Side-chain replacements in a nanobody directed at a LAGLIDADG homing endonuclease domain

The nanobody covered a largely helical surface, part hydrophobic and part polar, on a LAGLIDADG homing endonuclease domain-containing protein from Oscillatoriophycideae. Nothing was measured in the laboratory: all structures and effects on binding were computed.

Target sequence: MSTANYYFPKKLEYLAAYLLGYFDGDGCAYVNKGRSGGLVCIVGAWEFTYELARILNMGSVQEHQSKKVYYWRIFSREHIQSFYNFVYTNQSLGLQRKRQKIEQILEGYKRG

Starting nanobody: EVQLVESGGGLVQAGGSLRLSCVASGITSLSNLMAWYRQPPGNERDWVATILGDITYYADSVKGRFTVSRDNAKNTLYLQMNSLEPEDTATYYCWDLGRNIWGQGTLVTVSS

Predicted complex (target, then binder):
Amino acid sequence: MSTANYYFPKKLEYLAAYLLGYFDGDGCAYVNKGRSGGLVCIVGAWEFTYELARILNMGSVQEHQSKKVYYWRIFSREHIQSFYNFVYTNQSLGLQRKRQKIEQILEGYKRG
Amino acid sequence: EVQLVESGGGLVQAGGSLRLSCVASGITSLSNLMAWYRQPPGNERDWVATILGDITYYADSVKGRFTVSRDNAKNTLYLQMNSLEPEDTATYYCWDLGRNIWGQGTLVTVSS
């Protein structure tokens, strides 16, 4: 089955809201302890995680062997900043805790 | 130092066309997520178009008239504007979402 645009909304504001909702449900943000940076990830089926990596042209997909679930993961300042700007630009919907974790990651990069 | 510089703005009659360029310097490539915004005189910035990898999105008000594209070899984002209307009068800005930097803008004035 072609997975191109069938899984994701075609209008940008709907795509951003869709990804924010998915991130609130199945997303993670981890702040590195004792050093700058962190990790942002989303858990899902292989179709979703691979399509997410393709449509955003960023991130890597890892399989969790014991559960047959997949993780879309981003580590770099550029990718985490892109994701943050993309999902939070128009509205402050979503879980404040996860947004604050991403903001903490990005602030850590600014400090060095 | 990373900079975005917009160019190609000017005065044009309704029905005319302009092509805006956004050239990045100080980097080897544009971020995967790039956008055009515009600020009409006395108003807030409005979203115009976004390029997300190879996929493009447009505000309803410009769809069918504007085309965003990129030339990665030249580190340049383009906005082709056709069938211009007086309501398109604004300062146009490009945004590199991964680096969270904006250009300084280029003024487009559309006369009736």
């Amino acid at each position: 089955m072609s997975t191109a645009n069938y899984y994701f909304p075609k209008k940008l504001e709907y795509l951003a809201a869709y990804l924010l909702g998915y991130f609130d449900g199945d997303g993670c943000a981890y702040v590195n302890k004792g050093r700058s940076g962190g990790l942002v990830c989303i858990v899902g089926a292989w179709e979703f995680t691979y399509e997410l990596a393709r449509i955003l042209n960023m991130g890597s997909v890892q399989e969790h062997q014991s559960k047959k679930v997949y993780y879309w993961r981003i580590f770099s300042r550029e990718h985490i900043q892109s994701f943050y700007n993309f999902v939070y630009t128009n509205q402050s919907l979503g879980l404040q805790r996860k947004r604050q974790k991403i903001e903490q990651i990005l602030e850590g990069y600014k400090r060095g | 130092e990373v900079q975005l510089v917009e160019s190609g703005g000017g005065l044009v009659q309704a029905g005319g066309s302009l092509r805006l360029s956004c050239v990045a310097s100080g980097i080897t490539s544009l971020s995967n997520l790039m956008a055009w915004y515009r600020q009409p005189p006395g108003n807030e910035r409005d979203w115009v178009a976004t390029i997300l990898g190879d996929i493009t999105y447009y505000a309803d008000s410009v769809k069918g008239r504007f085309t965003v594209s990129r030339d990665n070899a030249k580190n340049t984002l383009y906005l082709q504007m056709n069938s211009l209307e007086p309501e398109d009068t604004a300062t146009y800005y490009c945004w590199d979402l991964g680096r969270n930097i904006w250009g300084q803008g280029t003024l487009v004035t559309v006369s009736s």

Numbering was sequential along each chain, with no antibody scheme applied. On the target, helices supplied the hydrophobic Leu12, Ile55, Leu56 and Phe86 and the polar Glu78, Gln81, Ser82, Asn85 and Thr89, while loops supplied Lys10, Lys11, Asn57 and Met58. Each trial altered the working design, the best obtained up to that point.

In trial 1, I55L+G98K gave a far poorer predicted binder. Nanobody Ile55, in CDR2, had rested against the target's own Ile55, and the backbone of Gly98, in CDR3, had hydrogen-bonded to target Ser82. The variant had no reliable pose. Leucine was a conservative change, whereas lysine may have crowded a loop that ran close to the helix.

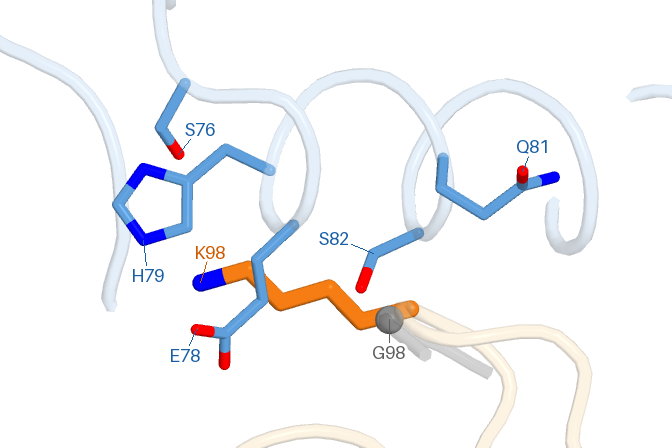
G98K overlaid on the earlier pose near target Glu78, Gln81 and Ser82, with the old side chain gray, the new one orange and target residues blue. The close-ups each come from a single predicted structure, whose polar contacts are dashed; the text counts only contacts that most of the models share.

With W95T+N100T in trial 2, the modelled interface deteriorated sharply. In CDR3, Trp95 had covered target Asn85 and Thr89, while Asn100 had touched Gln81 and hydrogen-bonded to Asn85. No dependable placement emerged. Threonine probably lacked both the breadth of the indole and the reach of the amide.

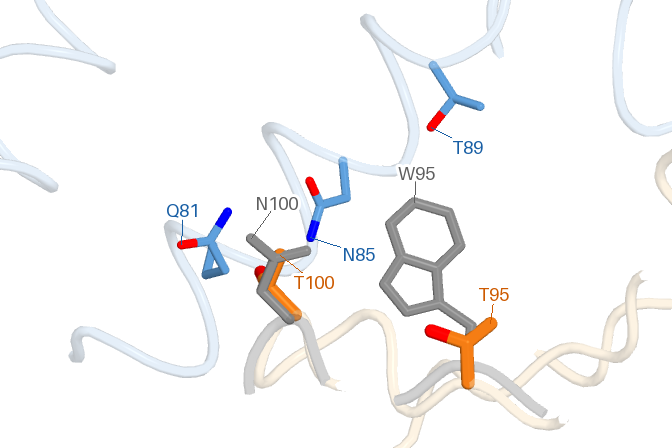
W95T and N100T on the earlier pose, with target Gln81, Asn85 and Thr89.

Trial 3, Y57R+R99Y, was predicted to be highly damaging. Tyr57 of CDR2 had lain along target Lys10, Lys11 and Leu12, whereas Arg99 of CDR3 had only grazed Glu78. The variant's position was uncertain, but moving a positive charge from near a glutamate to beside lysines was plausibly unfavorable.

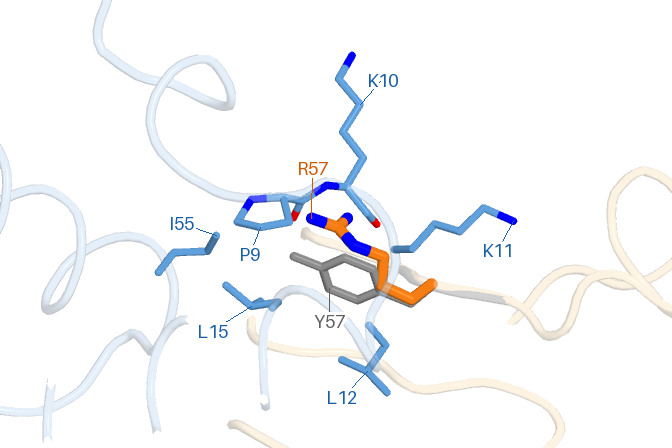
Y57R on the earlier pose, beside target Lys10, Lys11 and Leu12.

S31R+N100S, in trial 4, produced a much poorer predicted binder. Ser31 of CDR1 had hydrogen-bonded to target Glu78, and Asn100 to Asn85. Although arginine can pair with glutamate, no credible complex formed. It may have been too long for so close a contact, or serine too short to replace Asn100.

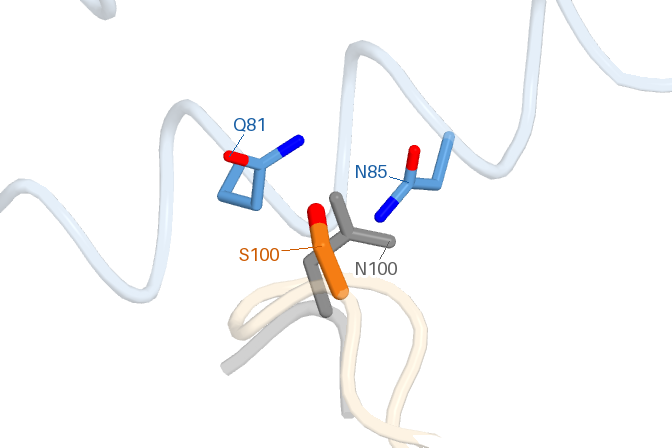
N100S on the earlier pose, with target Gln81 and Asn85.

Trial 5 introduced L97F+G98S, and the modelled interface deteriorated greatly. These adjacent CDR3 residues had hydrogen-bonded through their backbones to target Asn85 and Ser82, respectively, with Leu97 also leaning on Asn85. The pose became unreliable, perhaps because added bulk held the loop away from the helix.

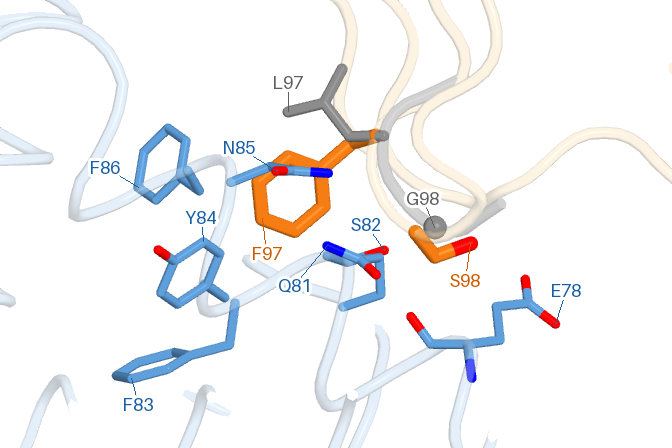
L97F and G98S on the earlier pose, near target Ser82, Asn85 and Phe86.

L97Y+G98K was predicted to be severely damaging in trial 6. The same backbone bonds to target Asn85 and Ser82 were at stake, and the nanobody could not be placed with confidence. A rigid ring beside a long, charged side chain may again have exceeded the available space.

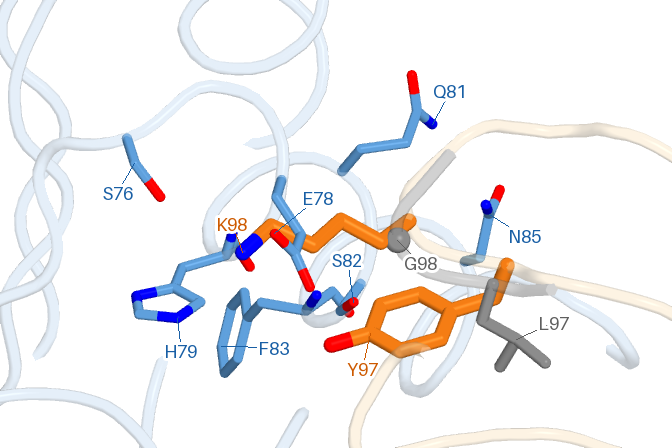
L97Y and G98K on the earlier pose, near target Glu78, Ser82 and Asn85.

In trial 7, L33H+Y57Q yielded a far poorer predicted binder. Leu33 of CDR1 had sat against target Ser82 and Phe86, and Tyr57 against Lys10, Lys11 and Leu12. No trustworthy pose was found. Both replacements put more polar groups against partly hydrophobic surface, which probably weakened the packing.

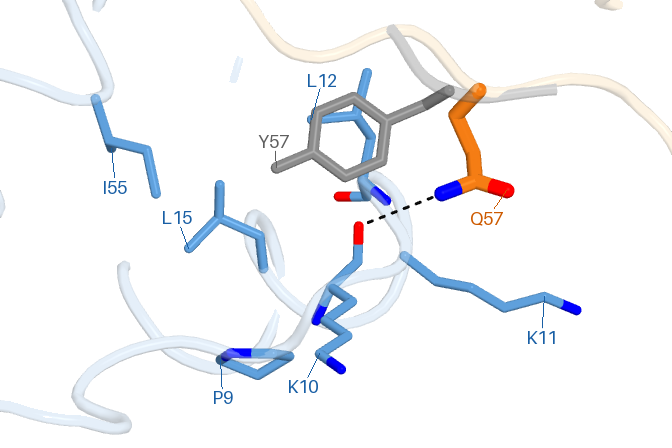
Y57Q with target Lys10, Lys11 and Leu12.

With L33F+I55N in trial 8, the modelled interface improved. Phe33 kept the contacts with target Ser82 and Phe86 and also reached Leu56 and Met58, apparently filling this hydrophobic patch more completely. Asn55 exchanged side-chain packing for a hydrogen bond to the backbone of target Ile55. Elsewhere, nanobody Asn32 lost its bond to the Asn57 side chain, and Leu52 lost contact with Leu56. The contributions could not be separated, and both replacements entered the working design.

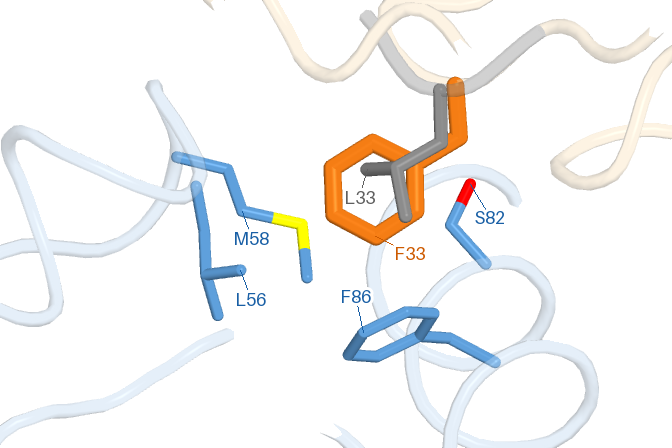
L33F among target Leu56, Met58, Ser82 and Phe86.

Trial 9, N32Y+L97F, was predicted to be very damaging. Asn32 of CDR1 had hydrogen-bonded to the backbone of target Asn57 and, through its own backbone, to Glu78. Leu97 had touched Asn85 and Phe86. The binding geometry became uncertain, possibly because tyrosine could not reproduce the compact amide's bonding or phenylalanine crowded the helix.

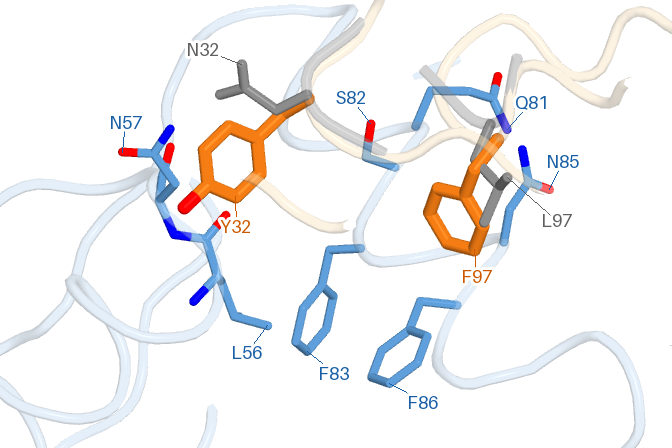
N32Y and L97F on the earlier pose, with target Asn57, Asn85 and Phe86.

The modelled interface deteriorated markedly with L30R+L97V in trial 10, leaving no reliable pose. Leu30 of CDR1 had only brushed target Glu78, so its contacts explained little. Valine, shorter than leucine and branched near the backbone, may have failed to reach Phe86 or disturbed the backbone bond to Asn85.

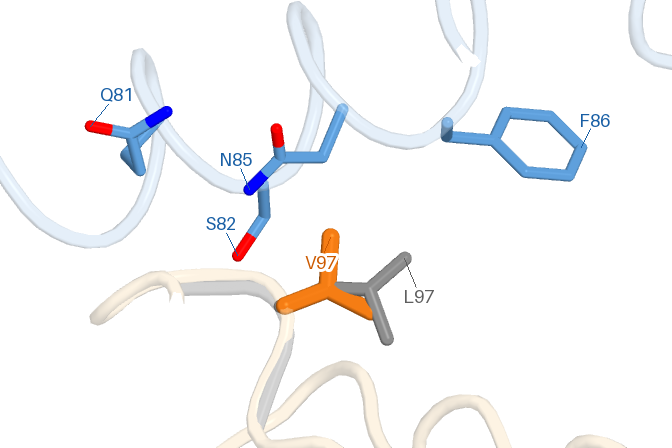
L97V on the earlier pose, with target Ser82, Asn85 and Phe86.

In trial 11, L52I+N55L gave a better predicted binder. In CDR2, Ile52 contacted target Leu56 where Leu52 had contacted Phe86, and Leu55 gave up the hydrogen bond to target Ile55 for nonpolar contact with it. Nanobody Asn32 also regained its bond to Asn57. Aliphatic side chains appeared to suit this hydrophobic stretch, and the pair was carried forward. The acceptance of Leu55 here suggested that G98K had been the larger problem in trial 1.

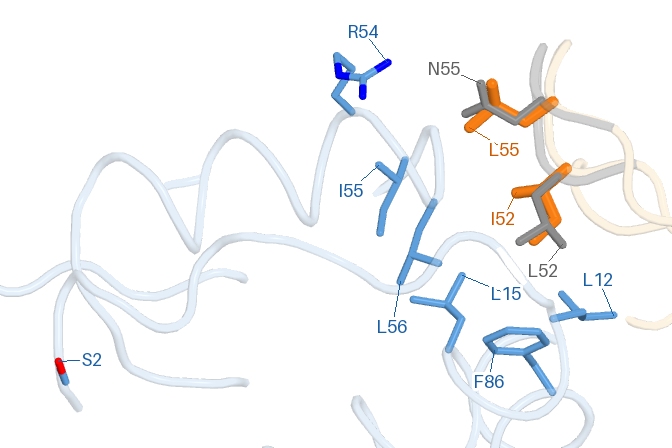
L52I and N55L with target Ile55, Leu56 and Phe86.

Y57F+G98L, in trial 12, made a much poorer predicted binder. Nanobody Tyr57 had been resting on target Leu12, and the Gly98 backbone had still bonded to Ser82. The variant could not be positioned reliably. Since phenylalanine retained the ring, leucine's bulk at position 98 was the likelier cause, although the lost hydroxyl may have mattered.

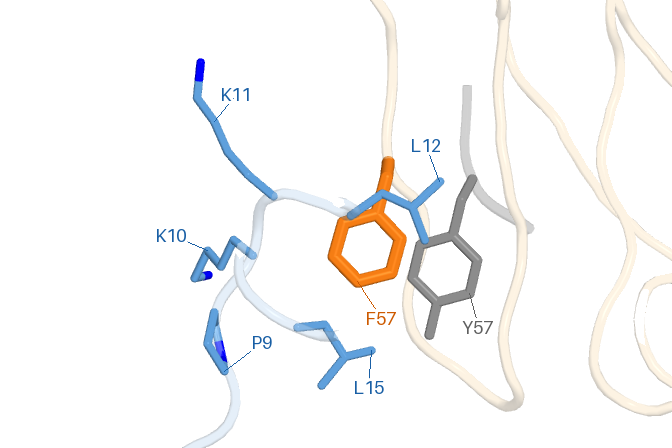
Y57F beside target Lys10, Lys11 and Leu12.

In trial 13, F33M+G98R was predicted to be strongly damaging. Nanobody Phe33 had spanned target Leu56, Met58, Ser82 and Phe86, and Gly98 had bonded to Ser82. No convincing pose remained. Methionine preserved the hydrophobic character of position 33, whereas arginine added bulk and charge where the loop probably had little room.

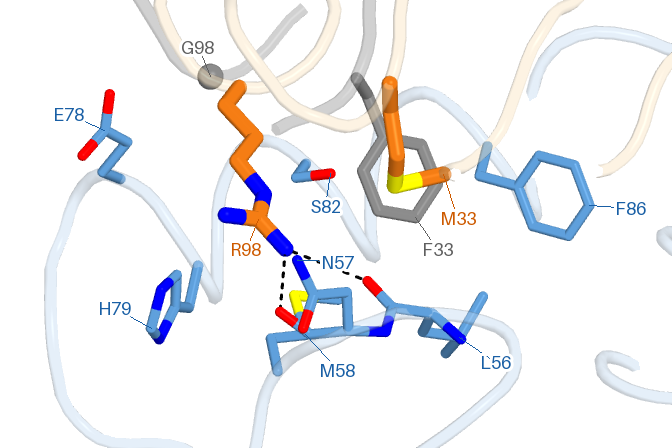
F33M and G98R with target Leu56, Met58, Glu78, Ser82 and Phe86.

Trial 14 combined G53D+N100E, and the modelled interface deteriorated severely. Gly53 of CDR2 had been at the margin of target Asn57, and Asn100 had lain against Gln81. The pose was uncertain, and these modest contacts did not explain the loss. The new carboxylates may have lacked positively charged partners.

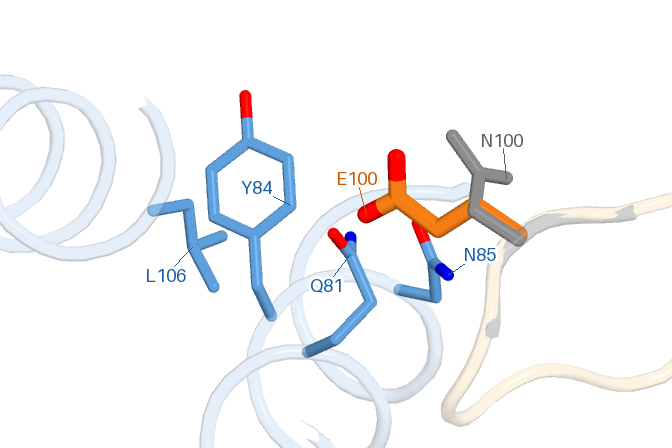
N100E on the earlier pose, near target Gln81, Tyr84 and Asn85.

F33W+G98S gave a far poorer predicted binder in trial 15. Trp33 retained the phenylalanine's contacts and added a hydrogen bond to the backbone of target Leu56. Ser98 kept the backbone bond to Ser82, formed a further bond to it and touched Glu78. However, nanobody Ser31 lost its packing against Glu78, and Asn32 its backbone bond to that residue. The larger side chains may have shifted CDR1, at a cost the added bonds did not repay.

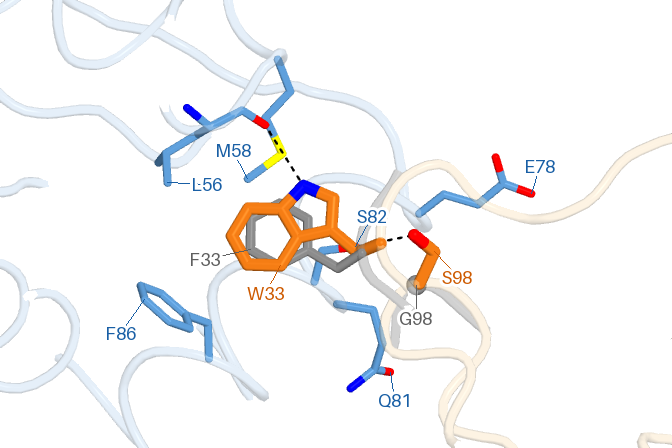
F33W and G98S with target Leu56, Met58, Glu78, Ser82 and Phe86.

In trial 16, F33M+L97M was predicted to be advantageous. Met33 maintained contact with target Leu56, Met58, Ser82 and Phe86. Met97 kept the backbone bond and packing at Asn85 and extended to Phe86, which Leu97 had no longer been touching. Flexible, unbranched side chains may have fitted around that ring more easily, and both joined the working design. Because F33M also appeared in trial 13, that earlier loss pointed toward G98R.

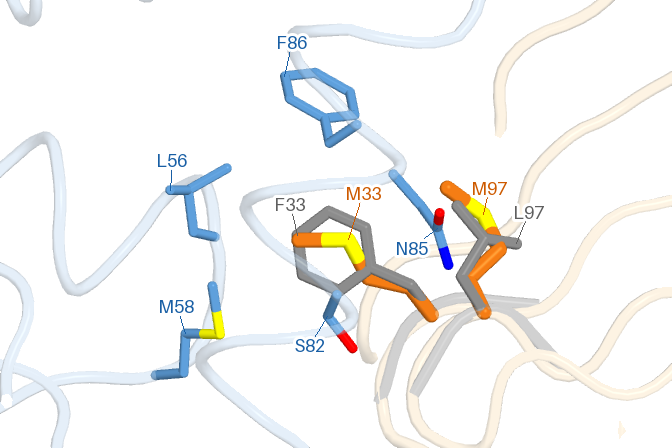
F33M and L97M with target Leu56, Met58, Ser82, Asn85 and Phe86.

With I52L+M97F in trial 17, the modelled interface deteriorated steeply and no dependable pose was obtained. Nanobody Ile52 had contacted target Leu56 and Phe86, and Met97 had contacted Asn85 and Phe86. Earlier working designs had accommodated Leu52, whereas every variant with a ring at position 97 had fared badly, making phenylalanine the more probable cause.

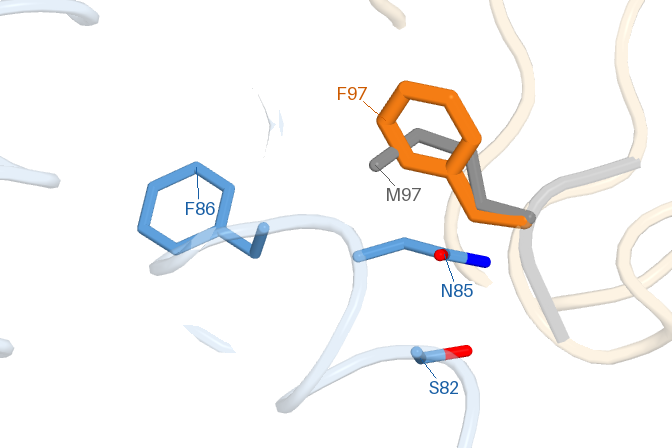
M97F on the earlier pose, with target Ser82, Asn85 and Phe86.

The design from trial 16 was the best overall. It differed from the start by L33M+L52I+I55L+L97M and was a far better predicted binder, with a confidently modelled interface.

Final nanobody: EVQLVESGGGLVQAGGSLRLSCVASGITSLSNMMAWYRQPPGNERDWVATIIGDLTYYADSVKGRFTVSRDNAKNTLYLQMNSLEPEDTATYYCWDMGRNIWGQGTLVTVSS

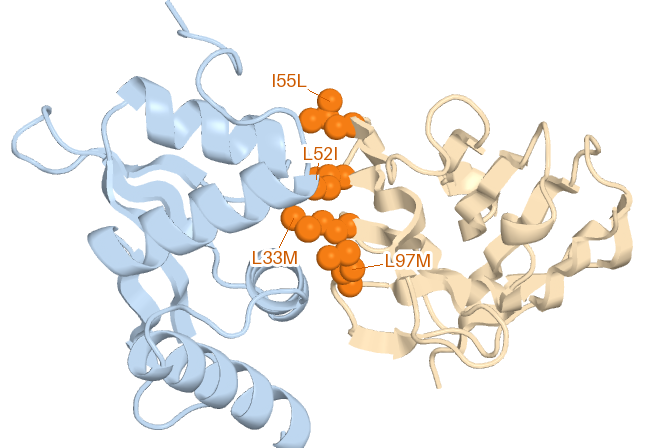
The final complex, with the target pale blue, the nanobody pale orange and the side chains that differ from the start as orange spheres.

For this target, the predictions favored hydrophobic side chains of moderate size at the center: Met33, Ile52 and Met97 around target Phe86, with the first two also reaching Leu56, and Leu55 against target Ile55. Around this core, the favored design kept Ser31 against Glu78 and the Asn32 amide bonded near Leu56 and Asn57. Along the helix, it retained the broad Trp95 ring over Asn85 and Thr89, the backbone bonds from Met97 and Gly98, and Asn100 beside Gln81 and Asn85. Tyr57 and framework Trp47 and Thr50 covered target Leu12, while framework Asp60 formed a salt bridge with Lys11, although these framework positions were never varied.

The predictions disfavored every side chain tried in place of Gly98, aromatic rings or valine at position 97, and each variant that replaced Tyr57 or Asn100 or introduced a charged residue. Because replacements always came in pairs, these preferences remained inferences. Overall, the models favored closer nonpolar packing around target Leu56 and Phe86, with the backbone hydrogen bonds of CDR1 and CDR3 left intact.